The target was a DUF5611 domain-containing protein from Thermoplasmatales.

Target sequence: MVRDYPVKRNFKTDLETLLSKCRTYDPEANARDGHIFMSVPGLKRIEIYAEGKKIFVTTETDTGYREPEKTVKIYNALIEDLTGYSAKERKKMLTK

Starting binder sequence: QNRMTLLERFVARYRKFQDAGKLSADSPEFRAFMKEVAEAVRKGLGDDDEIDDFYDVFSDPAQQ

This is the structural model for those sequences.
Amino acid sequence: MVRDYPVKRNFKTDLETLLSKCRTYDPEANARDGHIFMSVPGLKRIEIYAEGKKIFVTTETDTGYREPEKTVKIYNALIEDLTGYSAKERKKMLTK
Amino acid sequence: QNRMTLLERFVARYRKFQDAGKLSADSPEFRAFMKEVAEAVRKGLGDDDEIDDFYDVFSDPAQQ
Repeated sequence: MVRDYPVKRNFKTDLETLLSKCRTYDPEANARDGHIFMSVPGLKRIEIYAEGKKIFVTTETDTGYREPEKTVKIYNALIEDLTGYSAKERKKMLTK
Repeated sequence: QNRMTLLERFVARYRKFQDAGKLSADSPEFRAFMKEVAEAVRKGLGDDDEIDDFYDVFSDPAQQ
């Protein structure tokens, strides 16, 4: 499933900037054809690309990983670092 | 006093499905659980804003 997240006005969405941030979570994160591929504990595959002021994220869950609450925290932190919006701010944007 | 957040309750239920080998679209019970999570997201339930991220991370196995 592809999900999209808005990016704060002052955050850069160029591939090099996004990849540098991703590498703080997965030092082996790499880019191919403008898309970033990485993994974290609990998500065996994450694919990320930017278009306009949004990032688009696809994930594949590692159903064998035993600490799913850590996966959620890592994912939350990753998306905040890439976009500048916390989960709370993202939730506020979607609900009215 | 022990108060579990909605996220903590969802994580605990996810682990039960994991232990039972039911983290897949083939499990009607797991599909029903993930529909419950989707409903909670849609309704903006819980004080823990990470419910949306929980859904984003763990909905994939239910959608095969």

All structures and binding effects described here were computed, and none was measured.

The first mutant carried P61L, in helix 3 of the binder, where the proline rested against target Thr61 and Thr63. Predicted binding improved, and the mutant became the current lead. Leucine touched the same threonines, and its larger, more flexible side chain may have covered their methyl groups better, although binder Val57 and Phe58 lost contact with target Leu43 and Val72, respectively.

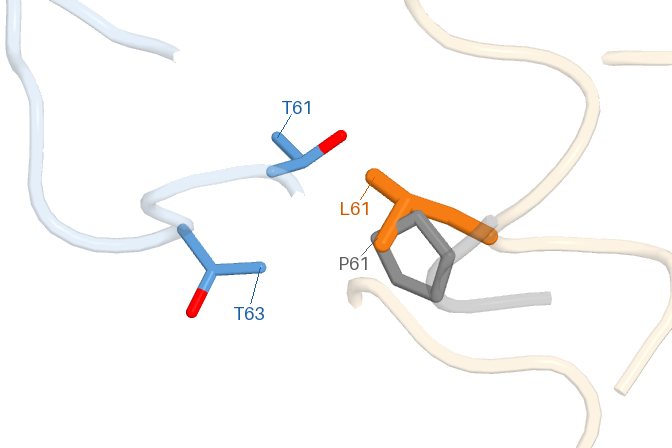
P61L beside target Thr61 and Thr63, with the old side chain in gray, the new one in orange and target residues in blue. The close-ups each come from a single predicted structure, whose polar contacts are dashed; the discussion ignores those that don't recur across predictions.

V41I+D49T+D60G altered binder Asp49, a loop residue lying against target Ala87 and Lys88, along with Val41 in helix 2, which grazed target Lys91, and Asp60 in helix 3, which grazed target Met1 and Thr59. Predicted binding was essentially unchanged, and the substitutions were not kept. Thr49 preserved the loop's contacts, Ile41 had no lasting partner, and Gly60 only brushed Met1. Neither carboxylate appeared essential in this setting.

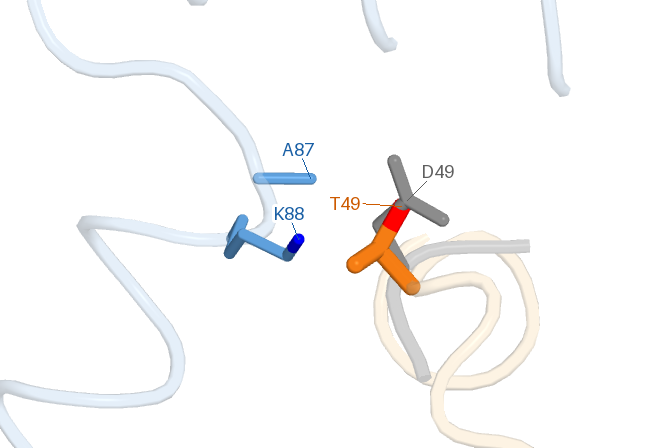
D49T with target Ala87 and Lys88.

In L23Y+D49E+D53N, the replaced residues were Leu23, in a loop against target Thr63; Asp49, against target Ala87 and Lys88; and Asp53 of helix 3, which hydrogen-bonded to target Asn76 and formed a salt bridge with Arg90. The combination greatly reduced predicted binding. Tyr23 and Glu49 retained their partners, and Asn53 still bonded to Asn76, but its neutral amide could not form the salt bridge. That loss was a plausible cause, though the added bulk at the other positions could have contributed.

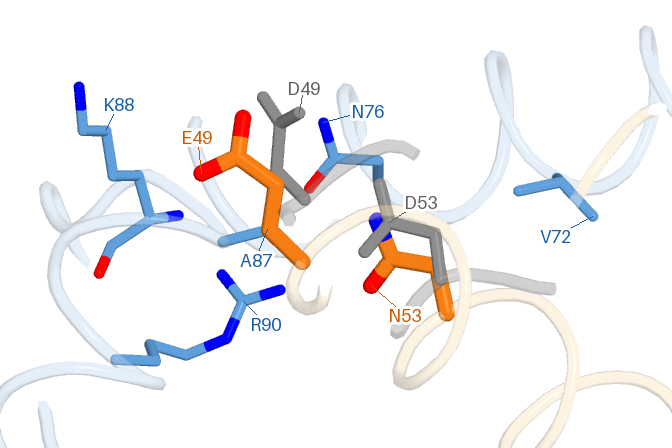
D53N and D49E among target Asn76, Ala87, Lys88 and Arg90.

Y14I+D52Y+D53N again replaced the partner of target Arg90, together with Tyr14 of helix 1, which lay on target Pro68, and Asp52 of helix 3, which formed a salt bridge with target Lys91. Predicted binding was reduced. Ile14 still reached Pro68, Tyr52 leaned on Lys91, and Asn53 hydrogen-bonded to target Asn76 and Arg90. These neutral contacts may have been poor replacements for charge pairing, but the loss of the ring at position 14 was another candidate.

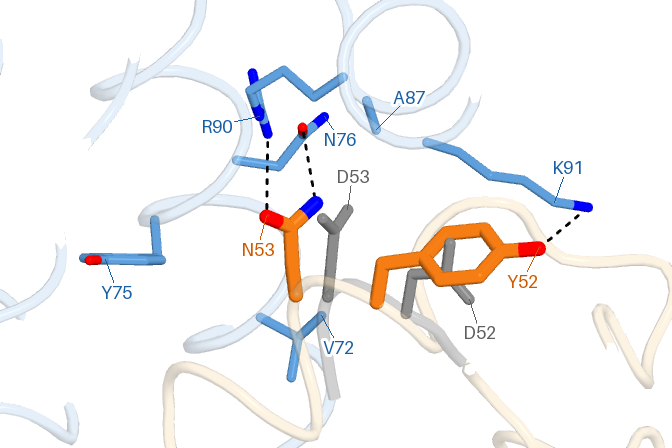
D53N and D52Y near target Asn76, Arg90 and Lys91.

The next mutant, Y14A+V41A+F58Y, changed Tyr14 on target Pro68, Val41 at the fringe of target Lys91, and Phe58 of helix 3, which sat against target Thr61 and Pro68. A large reduction in predicted binding followed. Ala14 made no sustained contact, whereas Tyr58 kept the phenylalanine's partners and Ala41 gained a backbone hydrogen bond to Lys91. Binder Val57 also shifted from target Tyr75 to Thr71. Uncovering Pro68, or introducing a hydroxyl into a largely nonpolar patch, could have been responsible.

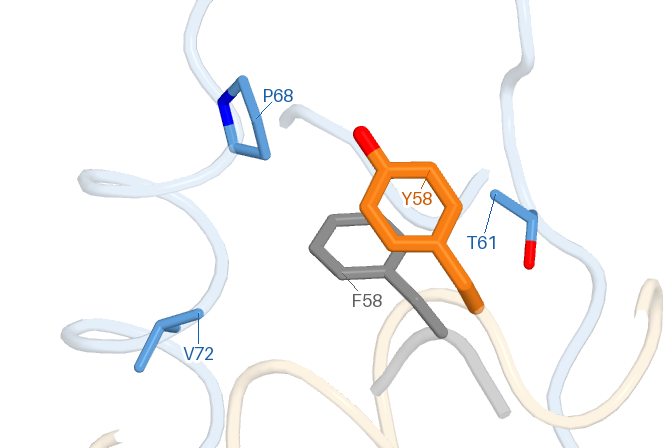
F58Y with target Thr61, Pro68 and Val72.

D52P+A62E replaced two helix 3 residues: Asp52, paired with target Lys91, and Ala62, which had no regular target contact. Predicted binding improved, making this the current lead. Pro52 nestled against target Lys91 and Leu94, and binder Gly46 and Asp48 gained backbone hydrogen bonds to Lys91. Binder Val57 also regained target Leu43, while Glu62 remained unengaged. Proline is often tolerated in the first turn of a helix and may have organized the preceding loop, although it was not tested alone.

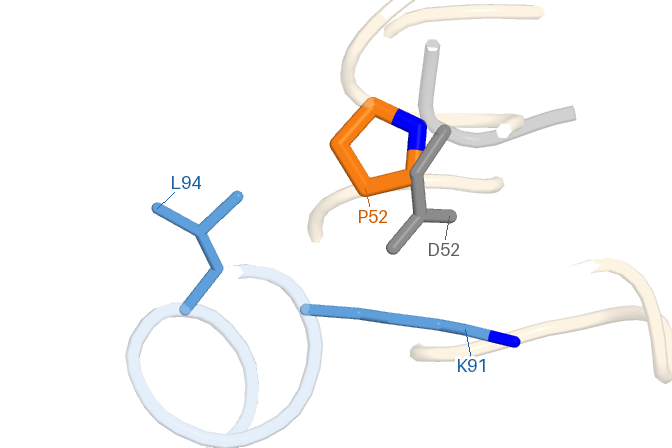
D52P beside target Lys91 and Leu94.

Y14V+D48E+P52N exchanged Tyr14 on target Pro68, the loop residue Asp48 with its backbone bond to target Lys91, and Pro52 on target Lys91 and Leu94. Relative to the current lead, predicted binding was reduced. Val14 still met Pro68 and Glu48 formed a salt bridge with Lys91, but Asn52 merely skimmed target Ala87, and the backbone bonds from binder positions 46 and 48 disappeared. The new charge pair apparently did not compensate for the altered loop contacts or the smaller residue at position 14.

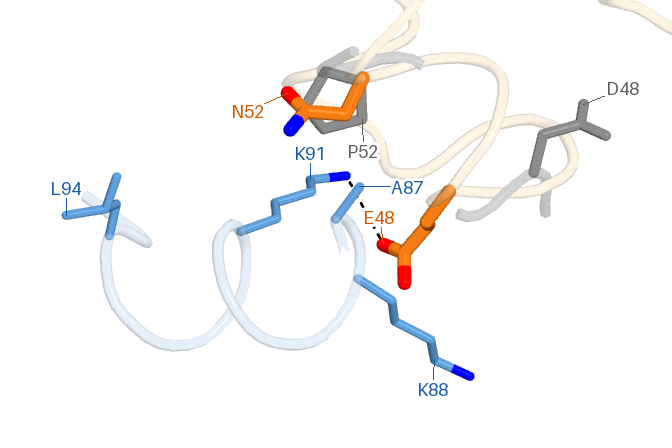
D48E and P52N with target Ala87, Lys88, Lys91 and Leu94.

The single substitution E50L removed a helix 3 glutamate that made only glancing contact with target Val72, Asn76 and Ala87. It left predicted binding about the same, and the current lead was retained. Leu50 settled against Val72 and Asn76, and binder Val57 also reached Val72. The site seemed to accept a nonpolar side chain without clearly rewarding the extra packing.

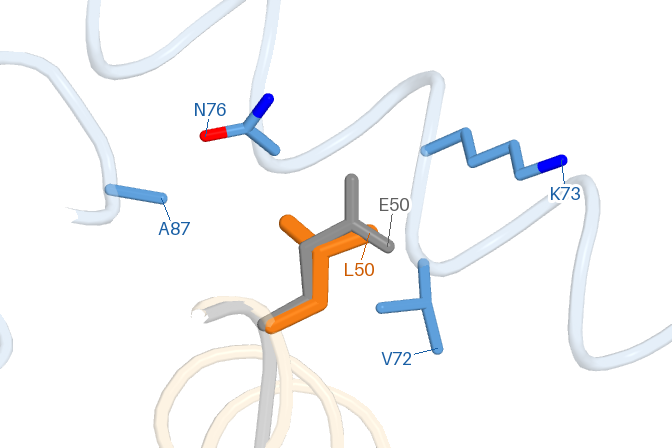
E50L among target Val72, Lys73, Asn76 and Ala87.

R15L+R42E+F54N involved all three helices: Arg15 lay against target Pro68, Arg42 brushed target Thr95, and Phe54 covered target Val72. Predicted binding was sharply reduced. The mutant could not be placed reliably on the target, so its contacts offered no explanation. Replacing an aromatic ring with a small amide might have removed important hydrophobic packing, but the loss of either arginine could also have mattered.

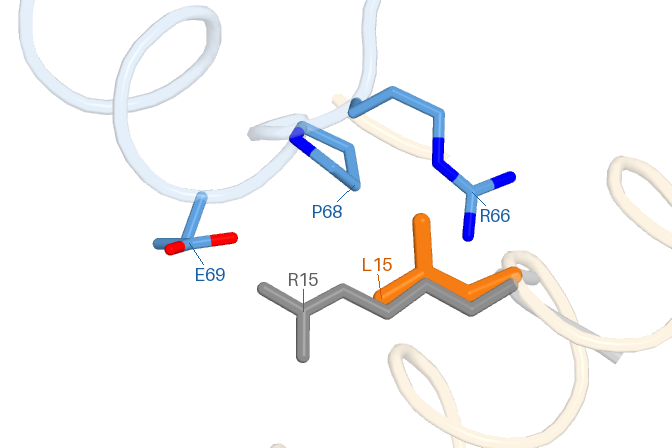
R15L, laid onto the earlier design's pose, with target Arg66, Pro68 and Glu69.

D47L+D48N neutralized adjacent loop aspartates, of which Asp47 lightly touched target Lys91 and Asp48 made a backbone hydrogen bond to it. This pair strongly reduced predicted binding. Leu47 remained marginal, and Asn48 lost the bond and only grazed target Lys88. Packing on target Pro68, Val72 and Tyr75 also changed. Less negative charge near the lysines, or a different loop conformation, may have unsettled the interface.

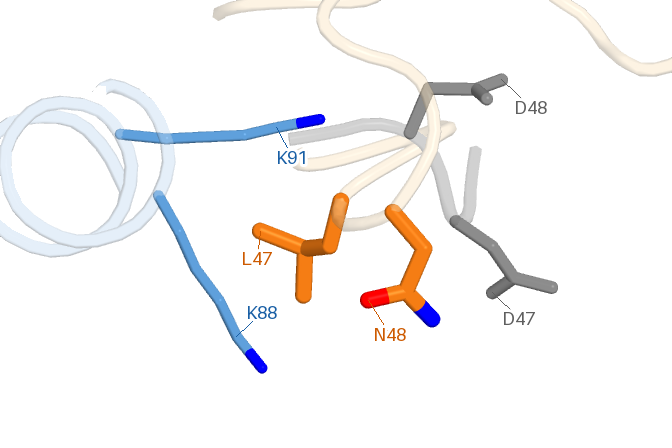
D48N and D47L near target Lys88 and Lys91.

In L45I+D60N+L61E, the outgoing binder residues were Leu45, in the loop at the edge of target Lys91; Asp60, against target Glu60; and Leu61, on target Thr61 and Thr63. The mutant showed reduced predicted binding. Asn60 hydrogen-bonded to target Thr59, but Ile45 had no stable contact and Glu61 scarcely reached the threonines. Given the earlier effect of P61L, the loss of nonpolar cover there was a likely contributor.

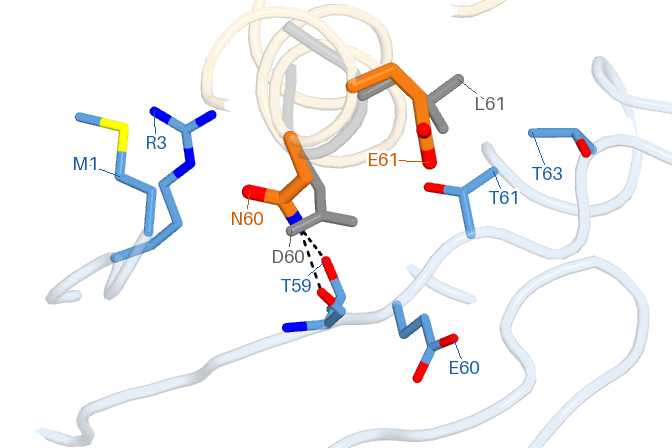
D60N and L61E alongside target Thr59, Glu60, Thr61 and Thr63.

L45E+P52Y+D60K revisited binder Leu45, near target Lys91, and Asp60, beside target Glu60, while replacing Pro52 on target Lys91 and Leu94. Predicted binding was reduced by a wide margin. Tyr52 kept the proline's partners, Lys60 bonded to the backbone of target Met1, and Glu45 found no steady partner. Binder Asp49 gained a salt bridge to Lys91 as Asp48 lost its backbone bond. The contacts did not readily explain so large an effect, which may have arisen from changes in the binder's own loop structure.

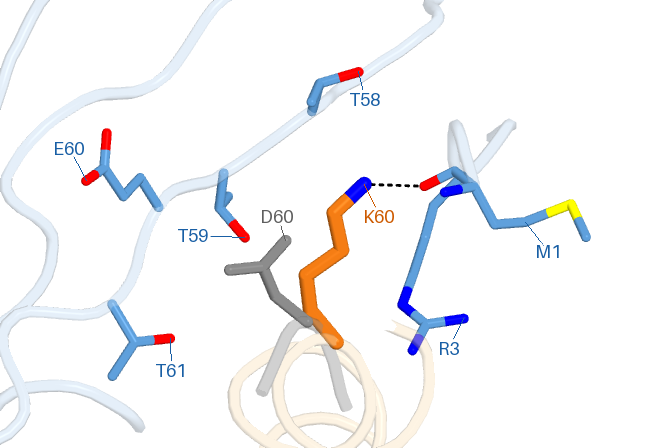
D60K with target Met1, Arg3, Thr59 and Glu60.

D48S+E50L+E62A replaced Asp48, with its backbone bond to target Lys91; Glu50, loosely adjoining target Val72, Asn76 and Ala87; and the unengaged Glu62, which reverted to alanine. Together they improved predicted binding and were carried forward in the current lead. Ser48 preserved the backbone bond and Leu50 rested on Asn76, while binder Asp49 reached Lys91 and Asp60 formed a salt bridge with target Arg3. Because E50L alone had made little difference, the gain probably required at least one of the other substitutions.

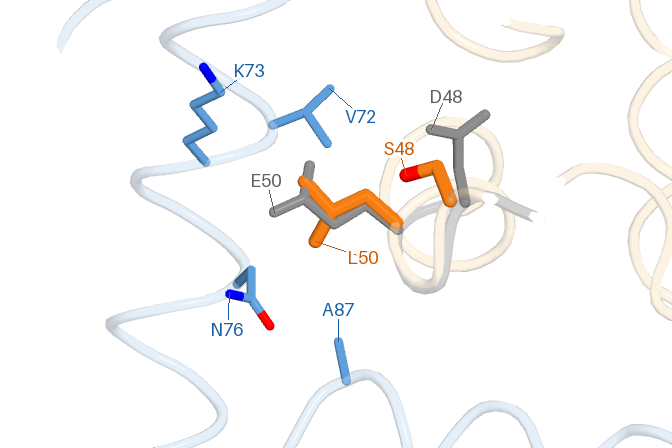
E50L and D48S with target Val72, Lys73, Asn76 and Ala87.

D49N removed the charge from the loop aspartate that now lay against target Ala87, Lys88 and Lys91. No appreciable change in predicted binding resulted, and the aspartate was kept. Asn49 touched the same residues, suggesting that fit mattered more than charge here despite the neighboring lysines.

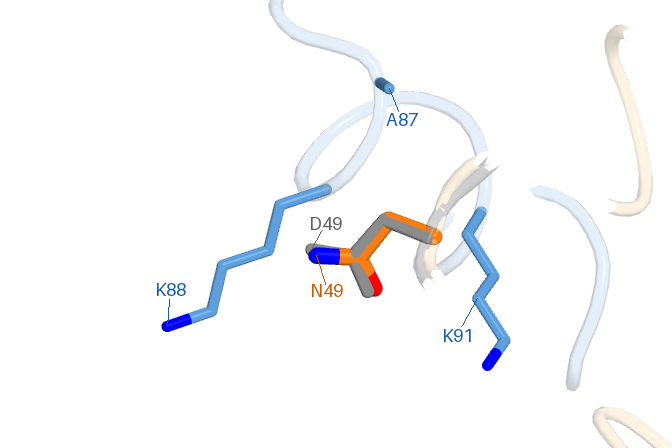
D49N beside target Ala87, Lys88 and Lys91.

D56K reversed the charge of a helix 3 aspartate that formed a salt bridge with Arg3 and a hydrogen bond with Tyr5, both strand residues of the target. Predicted binding was reduced. Lys56 retained packing and a backbone hydrogen bond with Arg3 but lost the salt bridge and the bond to Tyr5. The carboxylate was probably valuable because it both complemented the arginine and accepted a hydrogen bond from the tyrosine, neither of which a charged lysine could do.

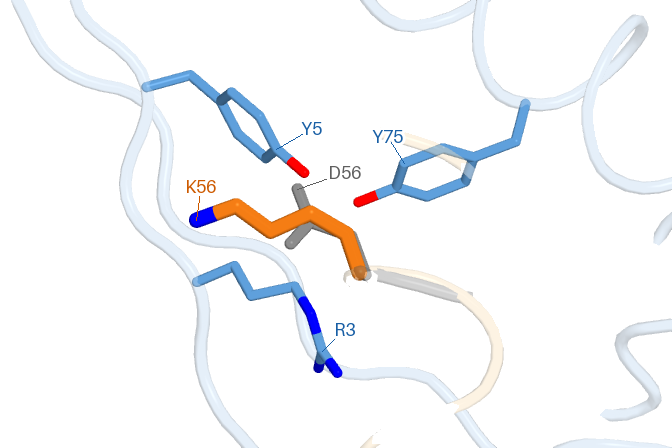
D56K with target Arg3, Tyr5 and Tyr75.

Y14K+D19R+L50K put basic residues in place of Tyr14 on target Pro68, Asp19 of helix 1 in its salt bridge with target Arg66, and Leu50 on target Asn76. The reduction in predicted binding was large, and no dependable bound arrangement emerged. Repulsion from target Arg66 and Lys73, along with lost aromatic packing, was a reasonable explanation, though the individual effects could not be separated.

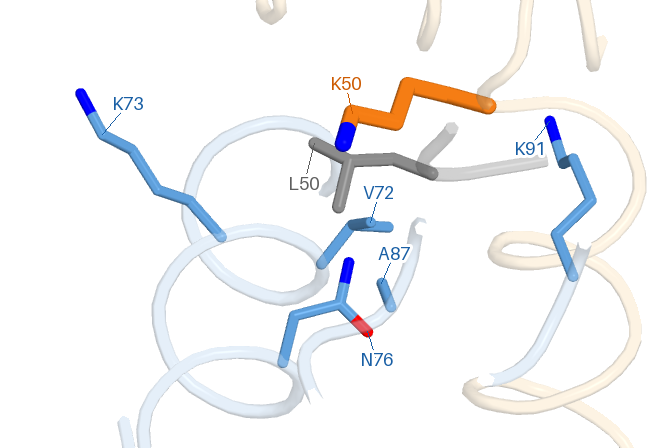
L50K among target Val72, Lys73, Asn76, Ala87 and Lys91.

S59A deleted the hydroxyl of a helix 3 serine that hydrogen-bonded to target Arg3. Predicted binding was effectively unchanged, so the current lead stood. Ala59 made only slight contact with the arginine, and binder Gln63 reached target Met1. The serine's bond seemed dispensable, perhaps because binder Asp56 and Asp60 already engaged Arg3.

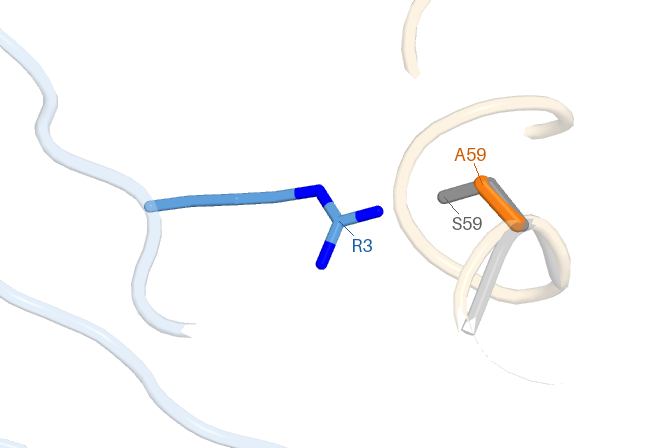
S59A next to target Arg3.

Y14A, made alone, removed the helix 1 ring that lay on target Pro68. This reduced predicted binding. Ala14 had no persistent contact, and binder Phe58 lost target Val72 while Asp60 lost its salt bridge to target Arg3. New contacts elsewhere, including binder Leu50 on Val72, evidently did not compensate. The tyrosine probably both covered Pro68 and helped position the surrounding interface.

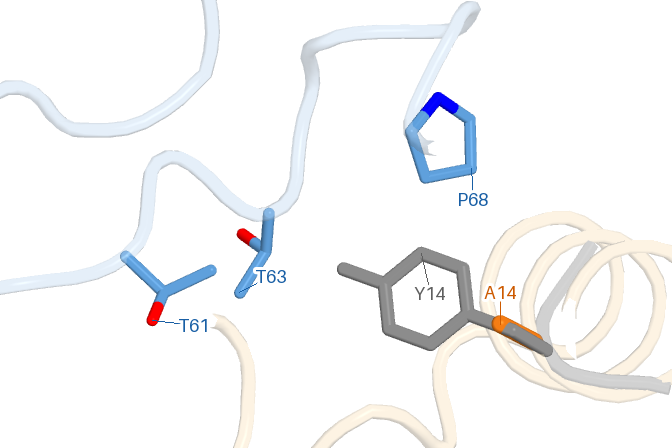
Y14A with target Thr61, Thr63 and Pro68.

The best design overall was D48S+E50L+D52P+P61L relative to the starting binder. Its predicted binding was greatly improved over the start, and its interface was modelled with confidence.

Final binder sequence: QNRMTLLERFVARYRKFQDAGKLSADSPEFRAFMKEVAEAVRKGLGDSDLIPDFYDVFSDLAQQ

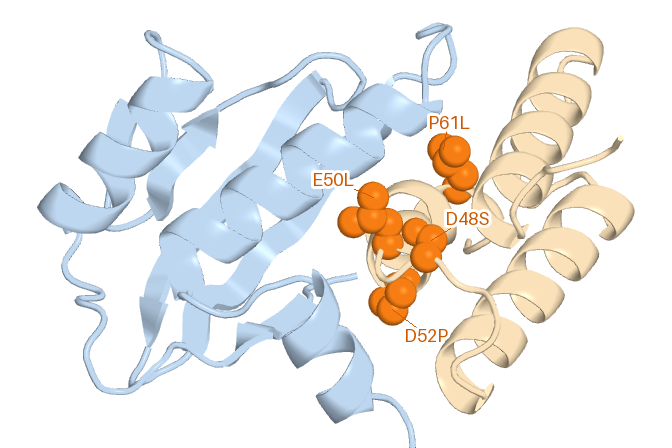
The whole final complex, with the target in pale blue, the binder in pale orange and the side chains that differ from the start as orange spheres.

Taken together, the predictions favored a binder that combined nonpolar packing with acidic side chains facing the target's arginines. Single substitutions supported a large residue such as tyrosine at binder position 14 against target Pro68, leucine at 61 over target Thr61 and Thr63, and aspartate at 56 for target Arg3 and Tyr5. Combined substitutions suggested, less directly, keeping Asp53 for target Arg90, Asp19 for target Arg66, and Phe54 and Phe58 on the target patch around Val72 and Pro68. Binder Gln18 and Val57 hydrogen-bonded to the target stretch from Thr61 to Arg66 but were never varied.

Near target Lys91 and Leu94, the favored designs carried Pro52 and a loop that made backbone hydrogen bonds from positions 46 and 48, with serine or aspartate at 48. Binder positions 49, 50 and 59 tolerated the neutral replacements tried singly. The predictions argued against trimming position 14 to alanine or making position 56 basic and, more tentatively, against positive charge at 19 or 50, more polar residues at 54, 58 or 61, and neutralizing the aspartates at 47 and 48 together.